# Designing an antibody Fv against a DUF11 domain-containing protein

Our target is a DUF11 domain-containing protein from Alcanivoracaceae: MKFLAPLFVALGTTFASALAGAAPVIELNILAEKELVETSPEGEQVRRRVSAADAAPGEVIFYTLRYSNTGDEAARNVRIDNPVPDGTEYQADSAWGDNAEILFSIDGGTTYKGPANLTYETTNNQGRSEQRRAQPEQYNAVRWIVTEIPAGQQGSVGFSVVVQ

Our starting Fv, numbered sequentially along each chain, is: VH: QVQLVQSGSELKKPGASVRISCKASGYNLTRFKINWVRQAPGQGLEWMGWISRNGGFATYAQAFTGRFVFSLDTSVNTAYLQINSLEAGDTAVYYCARAAPLIIGALMYWGQGTLVTVSS VL: QSALTQPPSASGSPGQSVTISCTGTSSDVGLAFLVSWYQQHPGSAPKLIIYENDKRSSGVPDRFSGSKSGNTASLTVSGLQAEDEADYYCSSSGFGFEWVFGGGTKLTVL

Backbone model:
Amino acid sequence: MKFLAPLFVALGTTFASALAGAAPVIELNILAEKELVETSPEGEQVRRRVSAADAAPGEVIFYTLRYSNTGDEAARNVRIDNPVPDGTEYQADSAWGDNAEILFSIDGGTTYKGPANLTYETTNNQGRSEQRRAQPEQYNAVRWIVTEIPAGQQGSVGFSVVVQ
Amino acid sequence: QVQLVQSGSELKKPGASVRISCKASGYNLTRFKINWVRQAPGQGLEWMGWISRNGGFATYAQAFTGRFVFSLDTSVNTAYLQINSLEAGDTAVYYCARAAPLIIGALMYWGQGTLVTVSS
Amino acid sequence: QSALTQPPSASGSPGQSVTISCTGTSSDVGLAFLVSWYQQHPGSAPKLIIYENDKRSSGVPDRFSGSKSGNTASLTVSGLQAEDEADYYCSSSGFGFEWVFGGGTKLTVL
């Protein structure tokens, strides 16, 4: 059975508030960047990030997900999910985020686990089932669980991919 | 040069089956999900689900979990939508669509659509 | 049943601005709500014009702009031209795994 994780549908299960200003309001912006290597006037190589408008195979793309709480209540245990984009592979150990638990999926966002617990079933040379630990190249989504985003505060999480 | 080219229109009777093709060019079909979207005459767009070769997954929206079957033939770089036990309400244009590598949450490339008409 | 609400129609005269709204039904689960906008002329496939809330697709004129605040996304078409007459759909996909389309807005250029 294959199924899509219930990540973010414009949503039929809500509390609806007719009253302004009594809830967290989380806004999310995604920035994709690539790194340029430039030579300084002194001949020294320096690295600079620029907005990524396109990508060639082998390029590393750095994703930053910027969040802010524009509401008047704190948000707690905020889930921020992002796919590893089609046509890319997750760069090992690249996910980051302060005050966040970081989890990964290999089943299209249906389930998320830490790397040590992320396994799949396969068949060995003898035709028997076995469990294997997923490699980072198999990750197809990242989840951050941000402990708290106070009202009026902002932050970011991120990860990198290699364009295939 | 990414292109999705779909098979031609179909006229079918209730109870028949139809298979719509979506041939991809300019990229390897296995690297991107193919989404299917329905548009009944005079109506809006309705997401049906997607299929991906990577990980062997197909996902169907709840309304499409029965008679609708997605498949891939990677040897000819083609995705398929099969609709079984056709009903008059299946009359619609069916699109295949795909995201771009850097674009999150959007369908950049669309097939031209395939009209399926179900009538006696 | 769409969870994204759009007005069924909008209109404006050439040179004016028109804003089309797209409202989700949940404030608590819209946090990773990424909105895209599609233009569809009669007989044609939809064309992506705005992605990730406010970014224009390549080749889309800068008179098209998108924004999002809370559970409401907006598409603004300024400097209205006759070719802008079309159906416009918003779509929500937090992560490219599952999609919901709005009901569509028919934009008429008077």
């Amino acid at each position: 059975m294959k199924f899509l994780a219930p990540l973010f549908v414009a949503l039929g299960t809500t509390f609806a508030s007719a009253l302004a200003g009594a809830a967290p309001v989380i806004e999310l912006n995604i920035l994709a960047e690539k790194e340029l290597v430039e030579t300084s006037p002194e001949g020294e190589q320096v690295r600079r990030r620029v907005s990524a408008a396109d990508a060639a195979p082998g390029e590393v793309i750095f994703y930053t997900l910027r969040y802010s709480n524009t509401g008047d209540e704190a948000a707690r245990n905020v889930r921020i999910d992002n796919p590893v984009p089609d046509g890319t592979e997750y760069q090992a150990d690249s996910a980051w985020g302060d005050n966040a638990e970081i989890l990964f999926s290999i089943d299209g966002g249906t389930t998320y686990k830490g790397p040590a617990n992320l396994t799949y079933e396969t068949t060995n040379n003898q035709g028997r089932s076995e469990q294997r630990r997923a490699q980072p190249e198999q990750y197809n989504a990242v989840r951050w669980i941000v402990t708290e985003i106070p009202a009026g505060q902002q932050g970011s999480v991120g990860f990198s991919v290699v364009v295939q | 040069q990414v292109q999705l080219v779909q098979s031609g229109s179909e006229l079918k009777k209730p109870g028949a089956s139809v298979r719509i093709s979506c041939k991809a060019s300019g990229y390897n079909l296995t690297r991107f999900k193919i989404n299917w979207v329905r548009q009944a005459p005079g109506q809006g767009l309705e997401w049906m689900g997607w299929i991906s070769r990577n990980g062997g997954f197909a996902t169907y929206a709840q309304a499409f979990t029965g008679r609708f079957v997605f498949s891939l033939d990677t040897s000819v770089n083609t995705a398929y939508l099969q609709i079984n036990s056709l009903e008059a309400g299946d009359t619609a244009v069916y699109y295949c669509a795909r995201a771009a590598p850097l674009i999150i949450g959007a369908l950049m490339y669309w097939g031209q659509g395939t009209l399926v008409t179900v009538s006696s | 049943q769409s969870a994204l609400t759009q007005p069924p129609s909008a209109s404006g005269s050439p040179g004016q601005s028109v804003t089309i709204s797209c409202t989700g039904t949940s404030s608590d689960v819209g946090l990773a709500f990424l909105v895209s906008w599609y233009q569809q002329h009669p007989g044609s496939a939809p064309k992506l014009i705005i992605y990730e809330n406010d970014k224009r697709s390549s080749g889309v004129p800068d008179r098209f702009s998108g924004s999002k605040s809370g559970n409401t996304a907006s598409l603004t078409v300024s400097g209205l031209q006759a070719e802008d007459e079309a159906d416009y759909y918003c779509s929500s996909s937090g992560f490219g795994f599952e999609w919901v389309f709005g009901g569509g807005t028919k934009l008429t250029v008077l």

Every structure and outcome here is a computed prediction, with no binding experiment behind it.

## Light S26Q/D28L/V29M/K55F

We begin with light S26Q/D28L/V29M/K55F, which is predicted to be harmful. Beforehand, light Ser26 touches target Thr14, and light Lys55 hydrogen-bonds to the backbone of target Ile30. Phenylalanine's side chain cannot make that bond, but the candidate has no reliable pose, so the cause is uncertain. The starting design remains the template, our best so far.

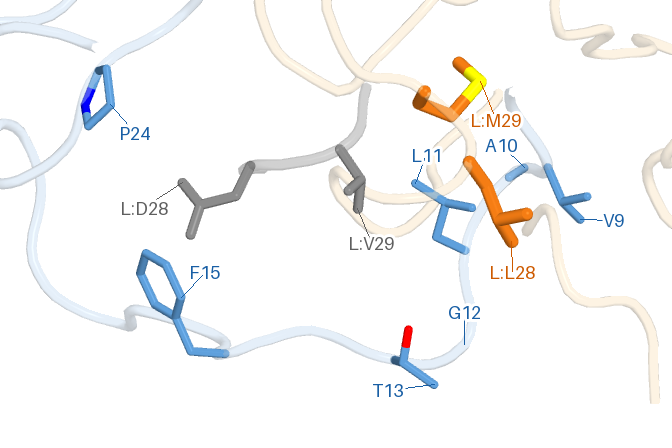
Light D28L/V29M is overlaid on the template's pose near target Thr13 and Phe15, with old side chains gray, new ones orange and target residues blue. Dashes in these pictures mark polar contacts in a single prediction; a bond that most other predictions lack is treated as absent in the text.

## Heavy A58E and light S26R/L31F/F33Q

Heavy A58E with light S26R/L31F/F33Q is predicted to be harmless, leaving us about level. Light Phe31 touches target Ile26 and Leu28, where leucine touches Ile26 and Ile80. As the pose shifts, heavy Phe57 gains target Ile106, while contacts with target Thr14 and Ile30 drop away. These exchanges may cancel, and we keep the template.

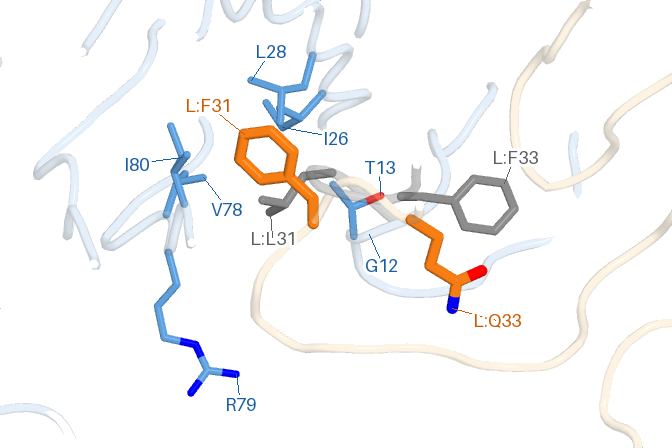
Light L31F/F33Q appears with target Ile26, Leu28 and Ile80.

## Heavy P101L

A single mutation, heavy P101L, is predicted to be helpful. This CDR-H3 proline only grazes target Tyr63, Pro85 and Asp86, whereas leucine settles against Gly87. The pose moves and heavy Ile104 loses target Ile30, so leucine's longer nonpolar reach, or its freer backbone, presumably outweighs that loss. This candidate becomes the template.

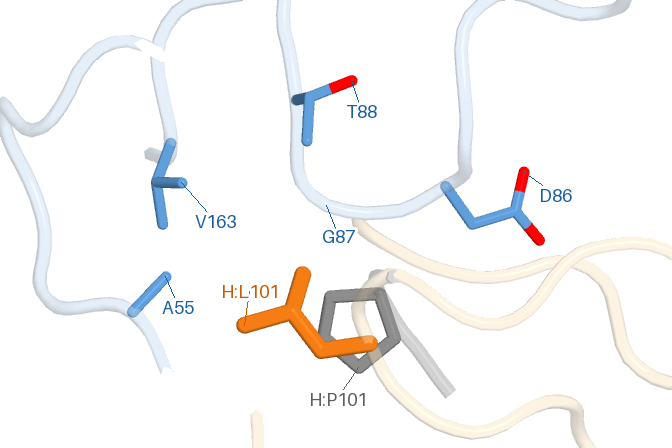
Heavy P101L appears with target Ala55, Gly87 and Val163.

## Heavy F57L/L101Y and light F95Y

Next, heavy F57L/L101Y with light F95Y is predicted to be harmful. Heavy Tyr101 adds target Val163, but heavy Leu57 loses target Gly108. In the shifted pose, light Tyr95 keeps target Asp81 and trades Ile30, Asn82 and Pro83 for Arg79. Giving up nonpolar packing may be the cost, though we cannot single out a mutation.

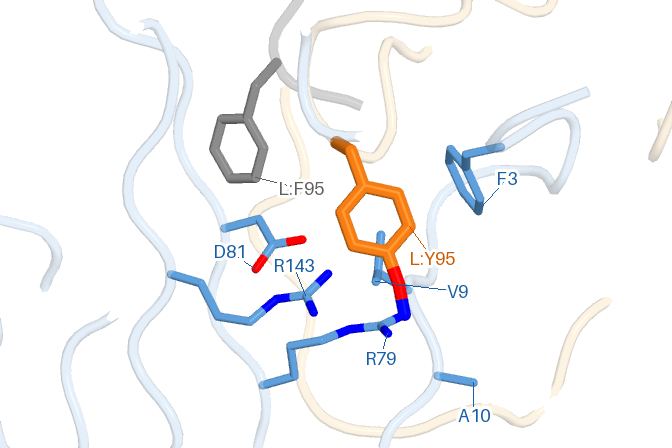
Light F95Y is shown near target Arg79 and Asp81, with the template overlaid on the new pose.

## Heavy R31G/K33R/L101D and light L34N

Combining heavy R31G/K33R/L101D with light L34N is predicted to be very harmful. No dependable pose emerges, so we reason from the template, where heavy Leu101 meets target Gly87 and light Leu34 meets target Ile30. Both leucines turn polar, and heavy Asp101 could also be repelled by nearby target Asp86.

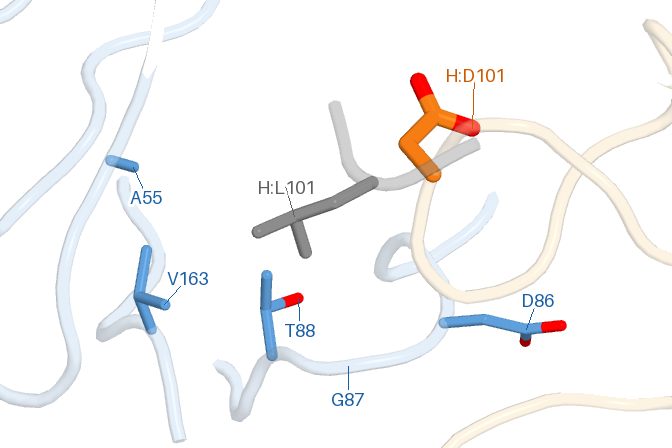
Heavy L101D is overlaid on the template's pose near target Asp86, Gly87 and Val163.

## Heavy T59D/L102I and light G94D

The candidate carrying heavy T59D/L102I and light G94D is predicted to be harmful. In this template, heavy Leu102 touches only target Asp54; isoleucine, in a shifted pose, adds Ala52, Ala53 and a backbone hydrogen bond to Tyr63. The other two positions make no stable contact before or after. So the contacts do not explain this outcome.

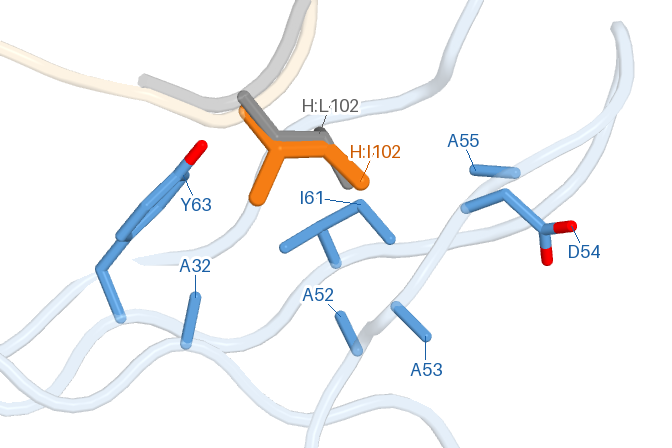
Heavy L102I appears with target Ala52, Ala53, Asp54 and Tyr63.

## Heavy R31V/F57V/T59N/L101D

Now take heavy R31V/F57V/T59N/L101D, predicted to be severely harmful. Heavy Val31 still touches target Gly87 but lacks arginine's backbone hydrogen bond to it. Heavy Val57 lets go of target Asp107 and Gly108, and heavy Asp101 lets go of Gly87. The pose shifts, and a new bond from light Asn53 to the target Leu28 backbone apparently cannot compensate.

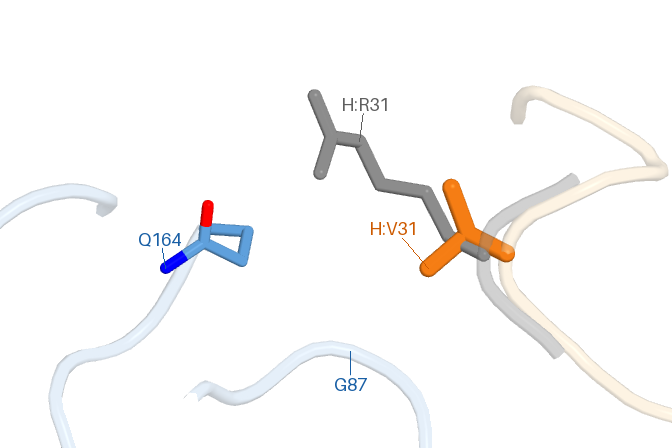
Heavy R31V appears with target Gly87 and Gln164.

## Heavy K33Q/A99S/L101P

Heavy K33Q/A99S/L101P is predicted to be harmful. Heavy Gln33 keeps the backbone hydrogen bond to target Asp86 but loses lysine's salt bridge, while heavy Ser99 adds a hydrogen bond to that aspartate. Restoring heavy Pro101 removes the packing against target Gly87. We have seen leucine beat proline in isolation, so the reversal probably contributes.

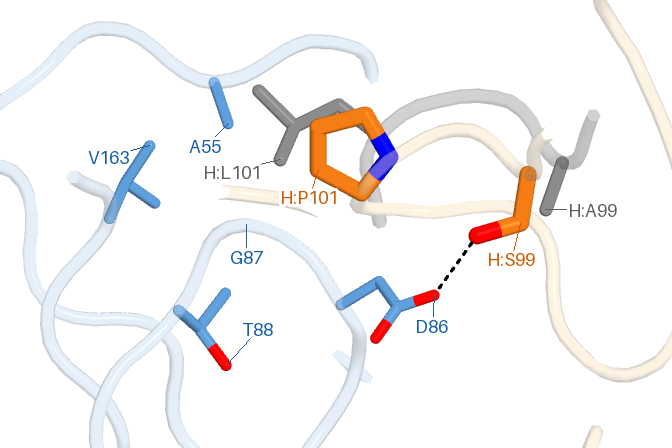
Heavy A99S/L101P appears with target Asp86, Gly87 and Val163.

## Heavy K33S and light L31G/A32T/F95P

Together, heavy K33S and light L31G/A32T/F95P are predicted to be helpful. Heavy Ser33 keeps the backbone bond to target Asp86 and replaces the salt bridge with a hydrogen bond. The pose shifts, and heavy Arg53 now pairs with that aspartate. Light Thr32 reaches target Leu28, where alanine has no steady partner, and light Gly31 brushes target Ile26 and Glu27.

Notice that light Pro95 gives up all of phenylalanine's packing. The smaller side chains may let the Fv seat better overall, but the credit belongs to the group, which we carry into the template.

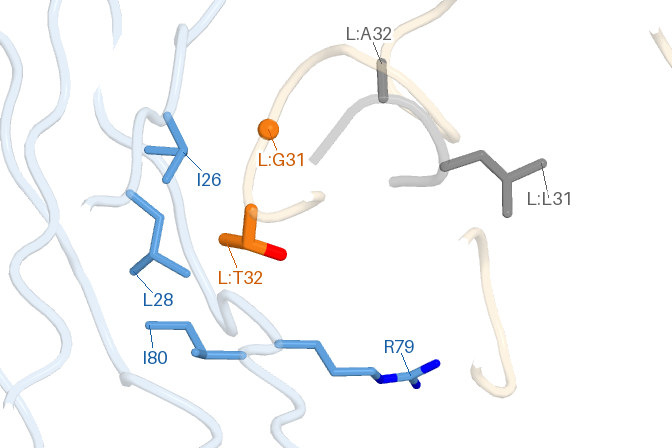
Light L31G/A32T is shown near target Ile26 and Leu28, with the previous template overlaid on the new pose.

## Heavy R31W/L102S and light G31A

We then try heavy R31W/L102S with light G31A, which is predicted to be very harmful. The candidate cannot be placed reliably. In the template, heavy Leu102 nestles among target Ala52, Asp54, Ala55 and Ile61, and serine is probably too small and polar for this mostly hydrophobic patch. Tryptophan might also disturb the backbone bond between heavy position 31 and target Gly87.

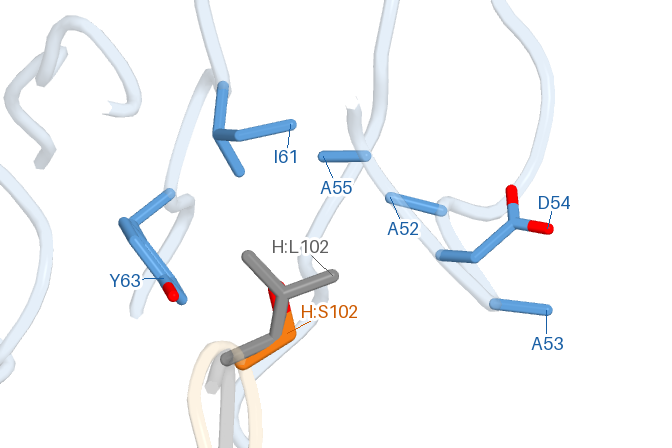
Heavy L102S is overlaid on the template's pose near target Ala52, Ala55 and Ile61.

## Heavy G55L and light D54N/W99T

Heavy G55L with light D54N/W99T is predicted to be helpful. None of these positions has a steady contact beforehand. Afterward, heavy Leu55 just brushes target Ile106, light Asn54 grazes target Asn29, and light Thr99 stays uninvolved. Elsewhere, heavy Leu101 gains target Ala55, heavy Arg53 loses its salt bridge, and light Phe97 loses target Gly109. These contacts offer no clear explanation, so the benefit may be indirect. All three mutations join the template.

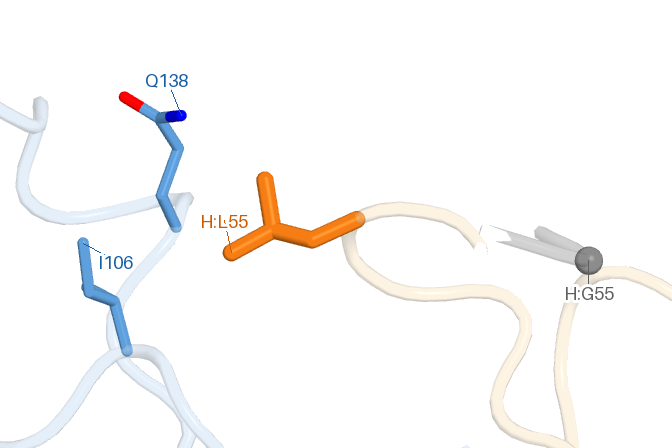
Heavy G55L is shown near target Ile106 and Gln138, with the previous template overlaid on the new pose.

## Heavy L55Y/L101F and light G31N/F97W

Pairing heavy L55Y/L101F with light G31N/F97W is predicted to be strongly harmful. In CDR-L3, Trp97 keeps target Asp81, Asn82 and Pro83 but loses Gly108 and Ala141. Heavy Phe101 trades target Ala55 for Thr88, and heavy Phe32 loses target Gly87. The larger side chains may fit less snugly, although neither is tested alone.

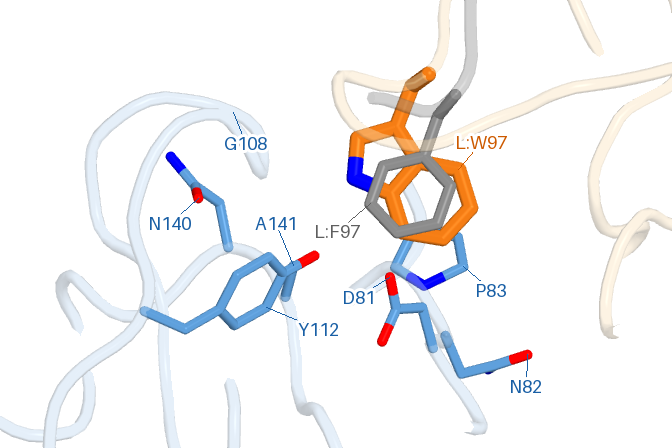
Light F97W appears with target Asp81, Pro83, Gly108 and Ala141.

## Heavy L55H/L102F and light T32M/K55W

With heavy L55H/L102F and light T32M/K55W, the change is predicted to be very harmful. Heavy Phe102 touches only target Ala53, abandoning the patch that leucine fills. Light Met32 loses target Leu28, and light Trp55 loses the hydrogen bond to the target Ile30 backbone. The pose shifts, suggesting that these sites accommodate extra bulk poorly.

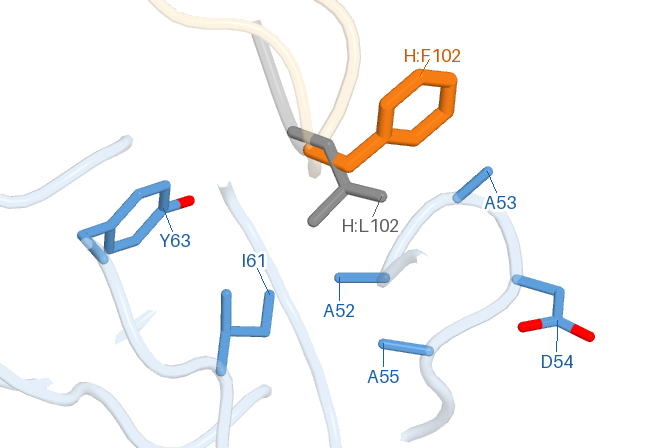
Heavy L102F appears with target Ala53, Ala55 and Ile61.

## Heavy F32K/R53H and light T32L/F97T

Heavy F32K/R53H with light T32L/F97T is predicted to be severely harmful, and yields no trustworthy pose. In the template, heavy Phe32 lies against target Asp86 and Gly87, and light Phe97 covers the patch around target Pro83. Exchanging both rings for polar side chains plausibly removes important packing, though the other mutations may contribute.

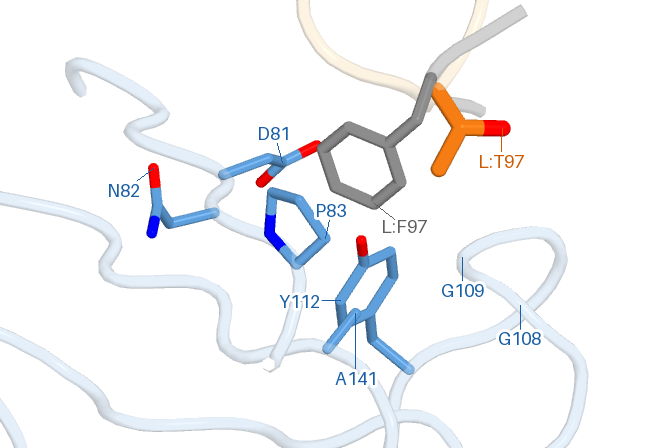
Light F97T appears with target Asn82, Pro83, Gly108 and Ala141.

## Heavy K33S/G55L/P101L and light L31G/A32T/D54N/F95P/W99T

These accumulated mutations give our best design, predicted to be far better than the start, with a confidently modelled interface: VH: QVQLVQSGSELKKPGASVRISCKASGYNLTRFSINWVRQAPGQGLEWMGWISRNLGFATYAQAFTGRFVFSLDTSVNTAYLQINSLEAGDTAVYYCARAALLIIGALMYWGQGTLVTVSS VL: QSALTQPPSASGSPGQSVTISCTGTSSDVGGTFLVSWYQQHPGSAPKLIIYENNKRSSGVPDRFSGSKSGNTASLTVSGLQAEDEADYYCSSSGPGFETVFGGGTKLTVL

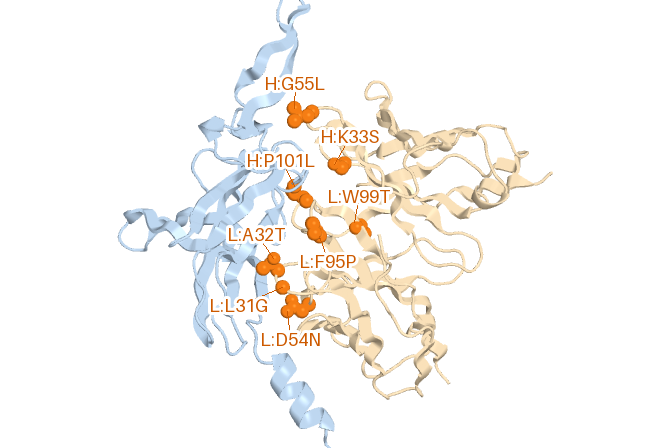
The whole final complex shows the target in pale blue, the binder in pale orange and the side chains that differ from the start as orange spheres.

So what does this target want? The predictions favor aliphatic side chains in heavy CDR-H3: Leu101 against target Ala55, Gly87 and Val163; Leu102 against target Ala52, Asp54, Ala55 and Ile61; and the unvaried Ile104 against target Ile30, Tyr63, Pro83 and Pro85. Only Leu101 has the support of an isolated mutation.

Around target Asp86 and Gly87, they favor a backbone hydrogen bond from heavy Arg31, an aromatic ring at heavy Phe32 and a small hydrogen-bond donor at heavy Ser33, with no salt bridge required. Heavy Phe57 adds a ring against target Asp107.

On the light chain, they favor Phe97 between target Pro83, Gly108 and Ala141, compact Thr32 against target Leu28, and nonpolar Leu34 against target Ile30, whose backbone accepts a hydrogen bond from light Lys55.

Our cautions come from grouped mutations, so they are tentative. The predictions disfavor aspartate or aromatics at heavy 101, serine or phenylalanine at heavy 102, longer side chains at light 32 and aromatics at light 55. They also argue for leaving heavy Arg31, Phe32 and Phe57, and light Phe97, as they are.